# A 70-residue minibinder on a ParB/Sulfiredoxin domain: mutations at F30, N45, E47, F51 and their neighbors

The most distinctive residue of this site is a tyrosine. It is the only one there, and it sits on a target helix among small alanines and threonines, with a glutamate close by. To one side runs a loop carrying a lysine, a phenylalanine and a proline; to the other lies a polar patch where an aspartate, a glycine, a histidine and an arginine come close together. A binder therefore has to satisfy a greasy helical surface and a charged edge at once.

The target is a ParB/Sulfiredoxin domain-containing protein from Bacteria, and the sequence shown may be only one domain of it. ParB proteins are best known for helping to segregate bacterial chromosomes and plasmids.

Nothing here was tested at the bench: the structures are models, and so is every effect on binding.

Target sequence: MKINISDLTWDKFIYPRCNKSQKTITAYIEALSIGAKFPPIKIQKVFNYTDENGNKSIQAIIILDGIHRWSAFKENGIKEIAARK

Starting binder: SKEAEEVLKMLKEKKEKSKNKKLKDFLDIFIDLFEDYFNGSEDVNKEAVSFLSLEIIERIIEHFIKRINQ

A model of the two together, with the target as the first chain:
Amino acid sequence: MKINISDLTWDKFIYPRCNKSQKTITAYIEALSIGAKFPPIKIQKVFNYTDENGNKSIQAIIILDGIHRWSAFKENGIKEIAARK
Amino acid sequence: SKEAEEVLKMLKEKKEKSKNKKLKDFLDIFIDLFEDYFNGSEDVNKEAVSFLSLEIIERIIEHFIKRINQ
Repeated sequence: MKINISDLTWDKFIYPRCNKSQKTITAYIEALSIGAKFPPIKIQKVFNYTDENGNKSIQAIIILDGIHRWSAFKENGIKEIAARK
Repeated sequence: SKEAEEVLKMLKEKKEKSKNKKLKDFLDIFIDLFEDYFNGSEDVNKEAVSFLSLEIIERIIEHFIKRINQ
């Protein structure tokens, strides 16, 4: 499915990979510029989510895998990304 | 992986033959990424190295060369 990148949340406390690699993001930005197609990112809908600032929401869509792809899409101004549950 | 070794070899060969500093610096981005993979650095994403095939890397380099020549 396609999802708006602004609807996605990365939560380092749910998925504590501390290393977001700028080298990987930069490489993915270049791949996007030549039209390379990425596999879908993995997401999960969660209920009764509280973010790091204490803000509560009934639902959130959490990135489980694909933080570098999501970051590269954002940098390139692409509004939607392929995702799977 | 055997293809990842081929990519790293091709990147290093292009860097060695190049006289253009911008191209050398650009190639170093990918050389560093692939060397981190082979060295087991915690900054390495195995999926990234698998995704960046020889074909994709060659297309990225060709696109960059066109950019710096114009």

The tyrosine is the target's Y28. In the starting model, three binder helices and a loop surround it. On helix 2, F26 and F30 lie against the target's E30, F30 also covers A27, and I29 meets T26, while D32 and D36 reach K23. On helix 3, A48 and F51 contact Y28, and E47 pairs with R69 but sits uncomfortably near D65, another acid. On helix 4, I60 fills the space by E30, A31 and I34, R59 and H63 also meet I34, and R67 forms a salt bridge with E30.

This design is the first baseline. Each round mutates the current baseline, and the mutations are kept only if the result is predicted to be better.

## Round 1: F30A and A48H

This round shrinks F30 on helix 2 and enlarges A48 on helix 3. Computed binding goes down sharply, and the baseline stays as it was. In the baseline, F30 covers the target's A27 and E30, while A48 touches Y28 and gives it a backbone hydrogen bond. With both mutations, the model no longer settles on a pose it trusts, so the new contacts can't be read. Losing the phenylalanine ring probably costs hydrophobic contact, but the histidine could be equally to blame.

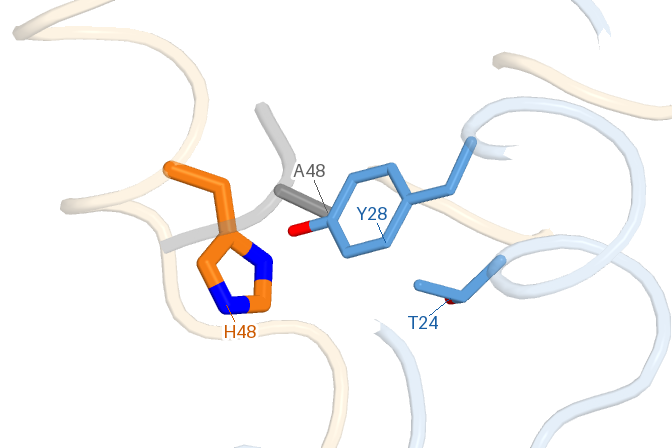
Close-up of A48H laid onto the earlier design's pose, with the old side chain in gray, the new one in orange and target residues T24 and Y28 in blue. In every panel, a dashed line is a polar contact in that particular model; a bond that most other predictions lack is treated as absent in the text.

## Round 2: F30V and D43L

F30 changes again, this time to valine, alongside D43L in the loop before helix 3. The modelled interface deteriorates badly, and neither mutation is kept. F30 starts from the same contacts with A27 and E30. D43 offers the target's S21 a hydrogen bond through its backbone, which a new side chain could disturb only indirectly. The pose is again too uncertain to interpret. Valine is greasy but much smaller than phenylalanine, which may leave A27 poorly covered; the pairing hides how much D43L adds.

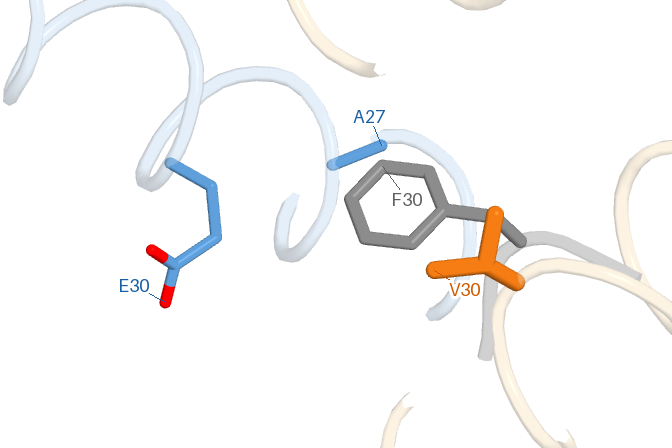
Close-up of F30V laid onto the earlier design's pose, with target residues A27 and E30.

## Round 3: I29Y and F51N

Here I29 on helix 2 becomes tyrosine, and F51 on helix 3 becomes asparagine. Together they are predicted to diminish binding by a wide margin, so the baseline is unchanged. I29 had rested against the target's T26, and F51 against Y28, K37 and F38. No reliable arrangement replaces those contacts. One mutation adds bulk and the other swaps an aromatic ring for a polar group; either could be the cause, and this round can't say which.

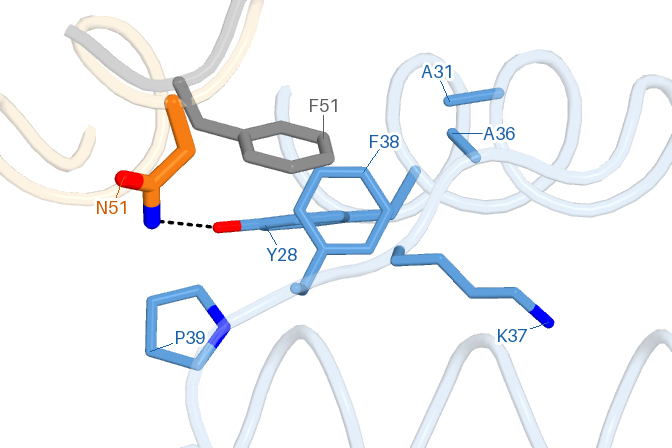
Close-up of F51N, with target residues Y28, A31, A36, K37, F38 and P39.

## Round 4: N45E and E47S

The acid moves, in effect, from helix 3 into the loop before it: N45 becomes glutamate and E47 becomes serine. The modelled interface improves, and both mutations carry forward into a new baseline. N45 had only grazed the target's T24 and H68. E45 now lies against G66 and H68, hydrogen-bonds to the backbone of I67 and H68 and to the H68 side chain, and forms a salt bridge with R69. S47 gives up the old salt bridge to R69 and the awkward closeness to D65, keeping only light contact with P39, D65 and R69.

The surroundings adjust too. I29 moves from T26 to A27, F30 lets go of E30, and A48 trades its backbone hydrogen bond to Y28 for contacts with F38 and R69. A negative side chain facing an arginine is a natural match, so E45 is the likelier source of the gain, though this round alone doesn't prove it.

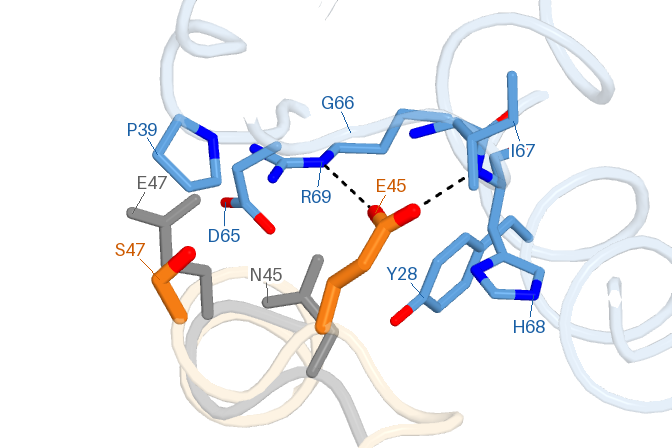
Close-up of N45E and E47S, the old binder laid onto the new pose, with target residues Y28, P39, D65, G66, I67, H68 and R69.

## Round 5: F30L and D36S

On helix 2, F30 becomes leucine and D36 becomes serine. Computed binding goes down, though less drastically than in the earlier F30 rounds, and the baseline holds. F30 had been resting on the target's A27; L30 only skims it. D36 has no lasting contact with the target in this baseline, and neither does S36. Nearby, I29 shifts from A27 to K23, and I56 loses its contact with A36. Leucine is greasy but lacks the flat ring, which may be why it covers A27 less well. The contacts point to F30L, although D36S was present too.

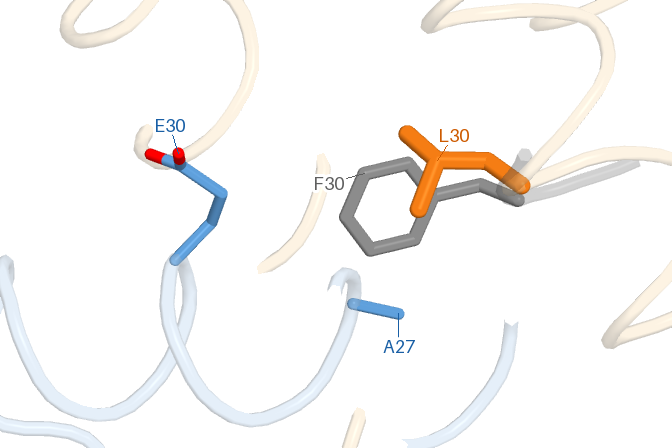
Close-up of F30L, with target residues A27 and E30.

## Round 6: F51P and I60T

F51 on helix 3 becomes proline, and I60 on helix 4 becomes threonine. The pair is predicted to diminish binding heavily and is dropped. P51 still touches the target's P39 and adds F38, while T60 keeps E30 and I34 but loses A31. Farther away, E45 gives up its contact with G66 and its hydrogen bonds to the backbone of I67 and H68. Proline is a poor fit within most helices, so a disturbed helix 3 is one plausible reason, but the loss at I60 may matter as well.

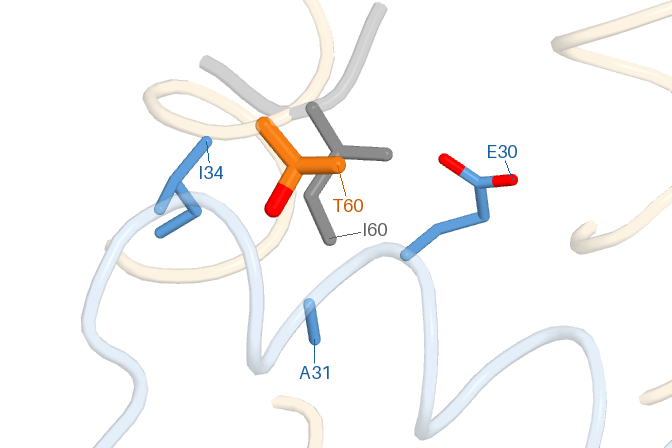
Close-up of I60T, with target residues E30, A31 and I34.

## Round 7: D43N and I60Y

D43 loses its charge by becoming asparagine, and I60 now grows to tyrosine. Again computed binding falls a long way, and the baseline stands. D43 had made only slight contact with the target's R17, N19 and H68, whereas I60 had been nestled against E30, A31 and I34. The new pose can't be trusted. Tyrosine may simply be too large for the space isoleucine fills, but D43N shares the round, so that remains a suspicion.

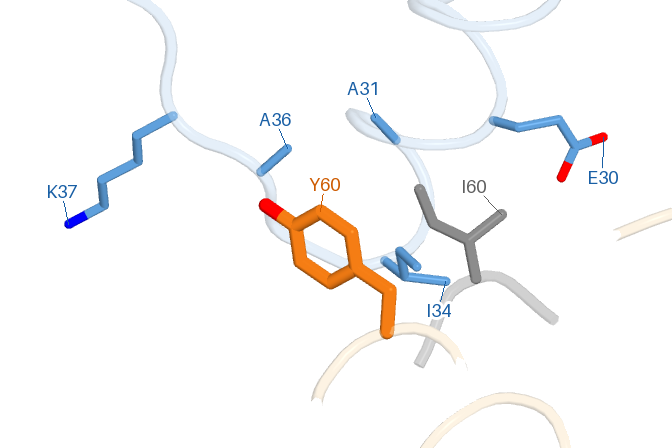
Close-up of I60Y, with target residues E30, A31, I34, A36 and K37.

## Round 8: A48F and F51Y

Both mutations are on helix 3 and both involve aromatics: A48 becomes phenylalanine and F51 becomes tyrosine. The modelled interface deteriorates severely, so neither is carried forward. Contacts alone would not have suggested this. F48 reaches the target's A27, Y28, A31 and F38, though it leaves R69, and Y51 moves from P39 to A36. D43 gains contacts with N19, including a hydrogen bond to its backbone, and E45 gains one to Y28. In exchange, E45 loses G66 and the backbone of I67, and L33 loses T24. The added bulk may push helix 3 out of its preferred seat.

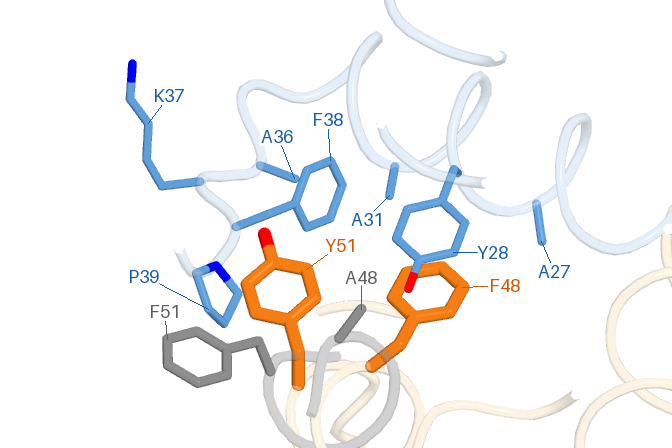
Close-up of A48F and F51Y, with target residues A27, Y28, A31, A36, K37, F38 and P39.

## Round 9: S47E

This single mutation restores the original glutamate at 47 while E45 stays in place. Predicted binding hardly moves, and S47 is retained. The serine had made light contact with the target's P39, D65 and R69. E47 sits against P39 but again brings its negative charge near D65, without recovering the salt bridge to R69. The useful lesson concerns round 4: since undoing E47S changes little, most of that gain probably belongs to N45E.

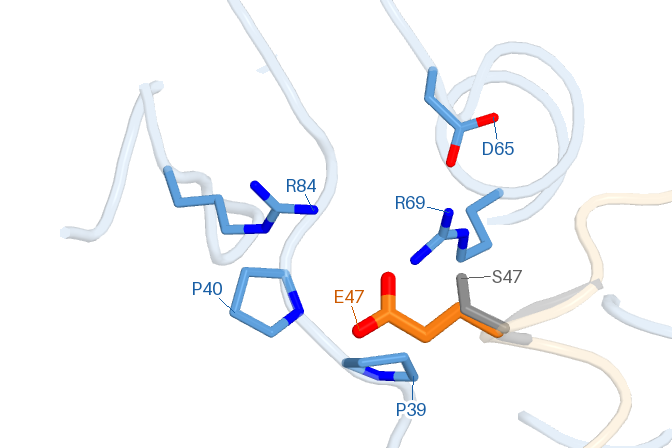
Close-up of S47E, with target residues P39, P40, D65, R69 and R84.

## Round 10: H63S

H63 on helix 4 becomes serine, and the prediction is essentially level with the baseline, which is kept. The histidine had leaned on the target's I34; the smaller serine scarcely reaches it. Meanwhile F30 regains contact with E30. The histidine's contact therefore seems to contribute little, perhaps because I60 and R59 already cover I34.

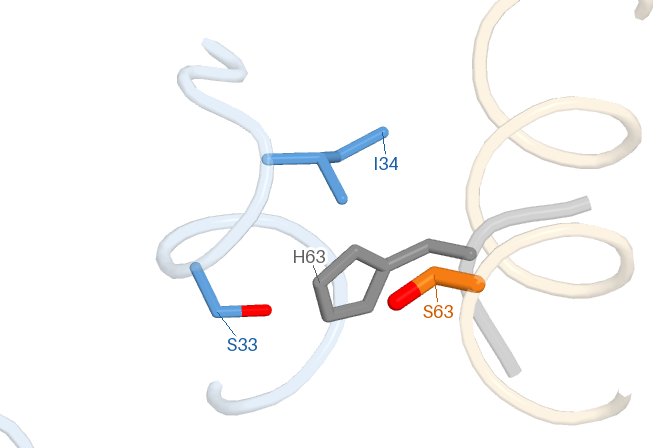
Close-up of H63S, with target residues S33 and I34.

## Round 11: L33Q and R67Y

L33 on helix 2 becomes glutamine, and R67 on helix 4 becomes tyrosine. They are predicted to diminish binding greatly, leaving the baseline in place. L33 had contacted the target's T24, and R67 had held a salt bridge with E30. The model offers no dependable pose afterward. Tyrosine carries no positive charge to pair with E30, which may explain part of the loss; how much comes from L33Q stays open.

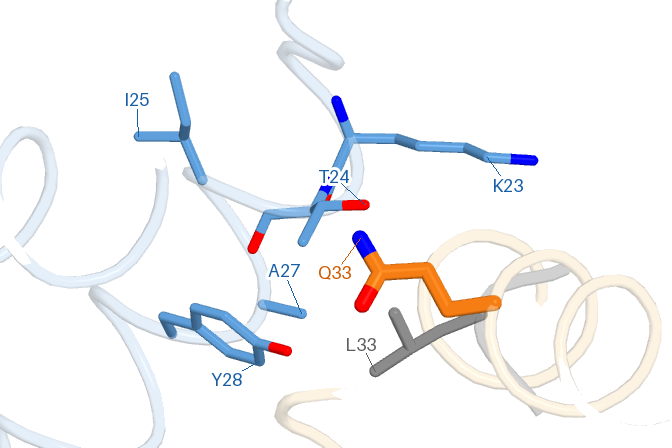
Close-up of L33Q laid onto the earlier design's pose, with target residues K23, T24, I25, A27 and Y28.

## Round 12: E45V

With valine replacing the loop glutamate on its own, computed binding goes down, and E45 remains. All of E45's contacts with the target's G66, I67, H68 and R69 vanish, leaving V45 with a faint touch on T24. The whole pose shifts: I29 returns from A27 to T26, F30 regains E30 and V44 meets H68, while L33 loses T24 and A48 loses F38. Valine can neither pair with R69 nor hydrogen-bond through its side chain, a likely reason for the drop.

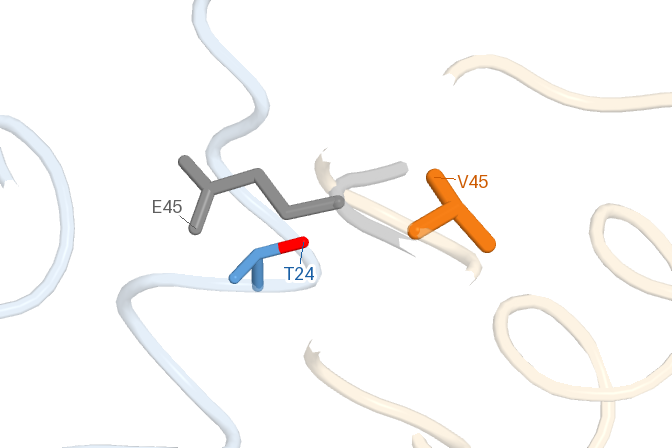
Close-up of E45V, the old binder laid onto the new pose, with target residue T24.

## Round 13: F51S

F51 is mutated alone this time, to serine. The mutation is predicted to boost binding, and S51 joins E45 and S47 in the new baseline. Before and after, the residue touches the target's P39, and no other contact changes. The contacts therefore don't explain the improvement. They do show that the large ring isn't needed to reach P39.

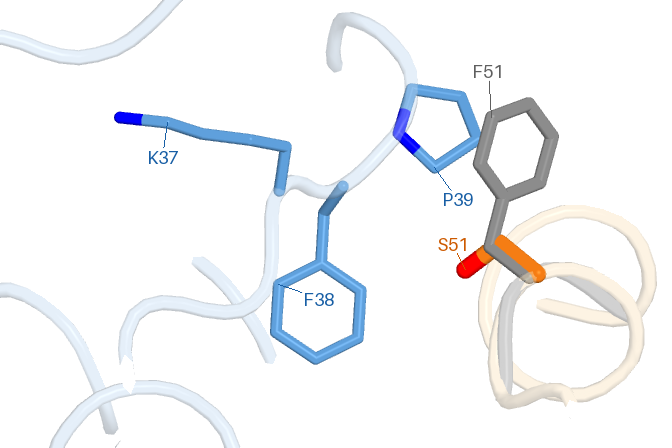
Close-up of F51S, with target residues K37, F38 and P39.

## Round 14: S47E

The glutamate at 47 is tried again, now beside S51. Computed binding stays about where it was, and S47 is kept. The serine had made light contact with the target's P39 and R69; E47 settles on P39 and forms a salt bridge with R84. Opposite charges attract, but a pair at the rim, open to water, may add little.

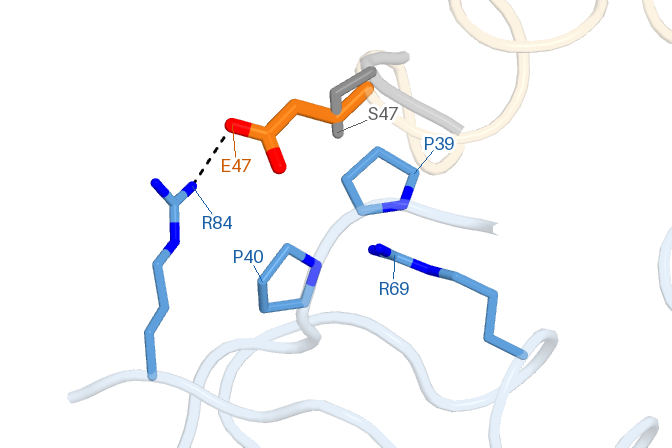
Close-up of S47E, with target residues P39, P40, R69 and R84.

## Round 15: S53N

S53, in the loop after helix 3, becomes asparagine. The modelled interface neither improves nor deteriorates noticeably, so the baseline doesn't change. Neither side chain has a lasting contact with the target, which fits the flat result.

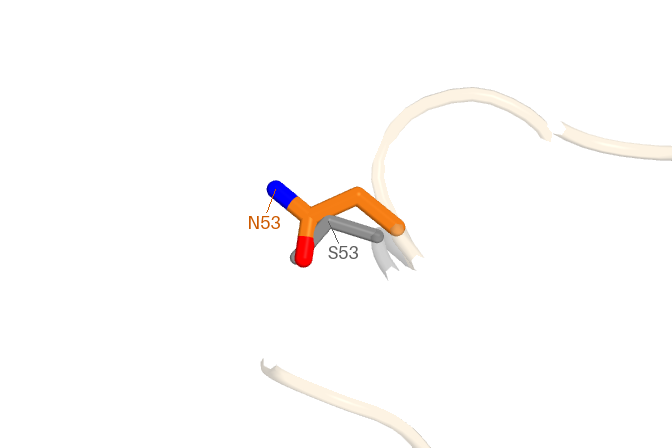
Close-up of S53N, where no target residue is close enough to be drawn.

## Round 16: F30T

F30 is now mutated by itself, to threonine. Computed binding drops steeply, and F30 stays. The phenylalanine had covered the target's A27; with threonine, no trustworthy pose remains. Because nothing else changed, this loss belongs to position 30. Threonine is smaller and more polar, so it probably can't supply the same greasy cover.

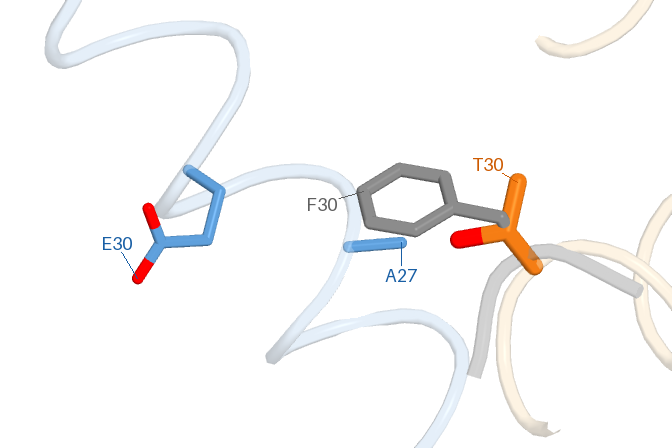
Close-up of F30T, with target residues A27 and E30.

## Round 17: E16K

On helix 1, E16 becomes lysine, reversing its charge. The predicted effect is negligible, and the mutation isn't adopted. Neither residue keeps any contact with the target, so even a reversed charge has little to act on.

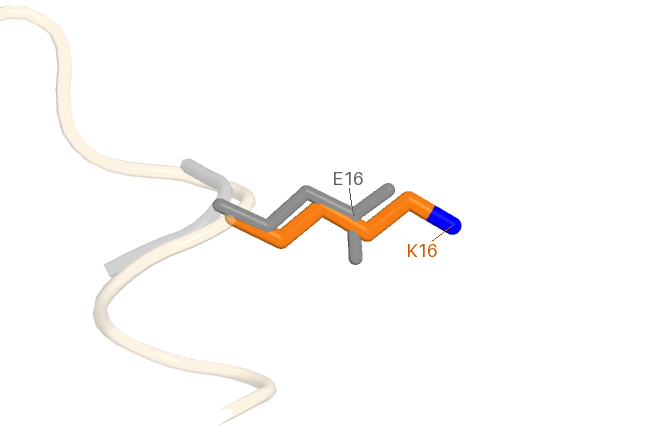
Close-up of E16K, where no target residue is close enough to be drawn.

## Round 18: K17N

Next door, K17 becomes asparagine and loses its charge. Predicted binding is again much the same, and K17 remains. This position, too, lies away from the target both before and after.

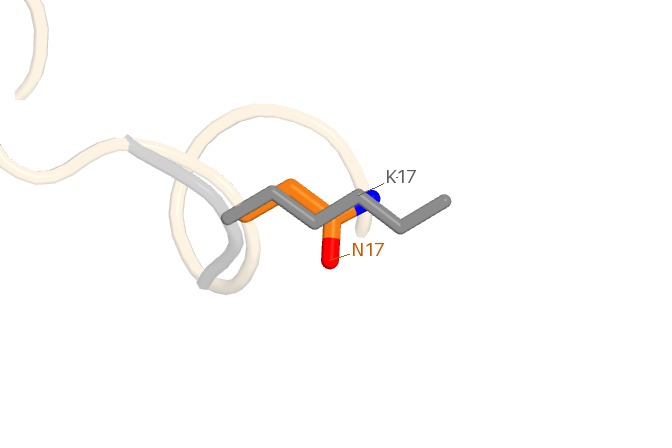
Close-up of K17N, where no target residue is close enough to be drawn.

## The design that comes out ahead

The best design is the baseline set in round 13: the starting binder with N45E, E47S and F51S. It is predicted to bind better than the start, and its modelled interface is confident.

Final binder: SKEAEEVLKMLKEKKEKSKNKKLKDFLDIFIDLFEDYFNGSEDVEKSAVSSLSLEIIERIIEHFIKRINQ

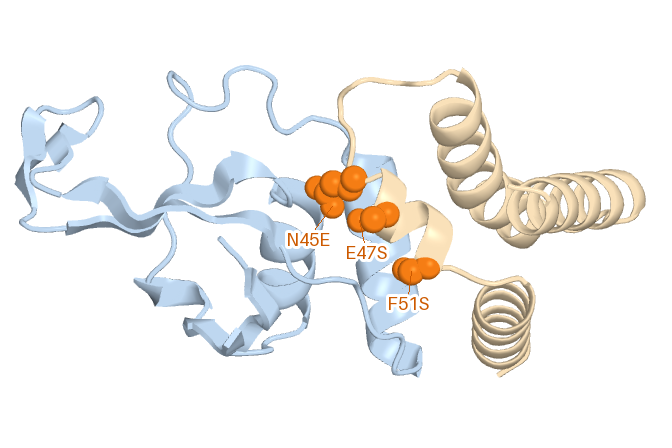
The whole final complex, with the target in pale blue, the binder in pale orange and the side chains that differ from the start as orange spheres.

## What this target wants from a binder

At the target's polar edge, the predictions favor a glutamate at binder position 45. It answers R69 with opposite charge and hydrogen-bonds around I67 and H68. Replacing it with valine costs predicted binding, and restoring E47 beside it changes little. Position 47 is thus forgiving, and an acid there can end up close to D65.

Against A27, the predictions favor keeping phenylalanine at position 30. Alanine, valine, leucine and threonine all do worse, and threonine does so alone. At position 60, isoleucine suits the space by E30, A31 and I34; a smaller polar residue and a larger aromatic both coincide with big losses, though always with a second mutation present.

Near Y28 and F38, a small residue at position 48 looks safest, since histidine and phenylalanine both appear in failing pairs. At position 51, serine is favored over phenylalanine, for reasons the contacts don't reveal. Asparagine, proline and tyrosine there were tried only in pairs, so their own effects are unknown.

The greasy L33 and the positively charged R67, which pairs with E30, are worth keeping, although they were only tested together. F26, D32 and R59 also contact the target but were never mutated, so their importance is unmeasured even by prediction. H63 tolerates serine, and positions 16, 17 and 53, away from the target, offer little leverage. What the predictions favor, then, is a greasy center, a well-placed acid for R69, and restraint about adding bulk on helix 3.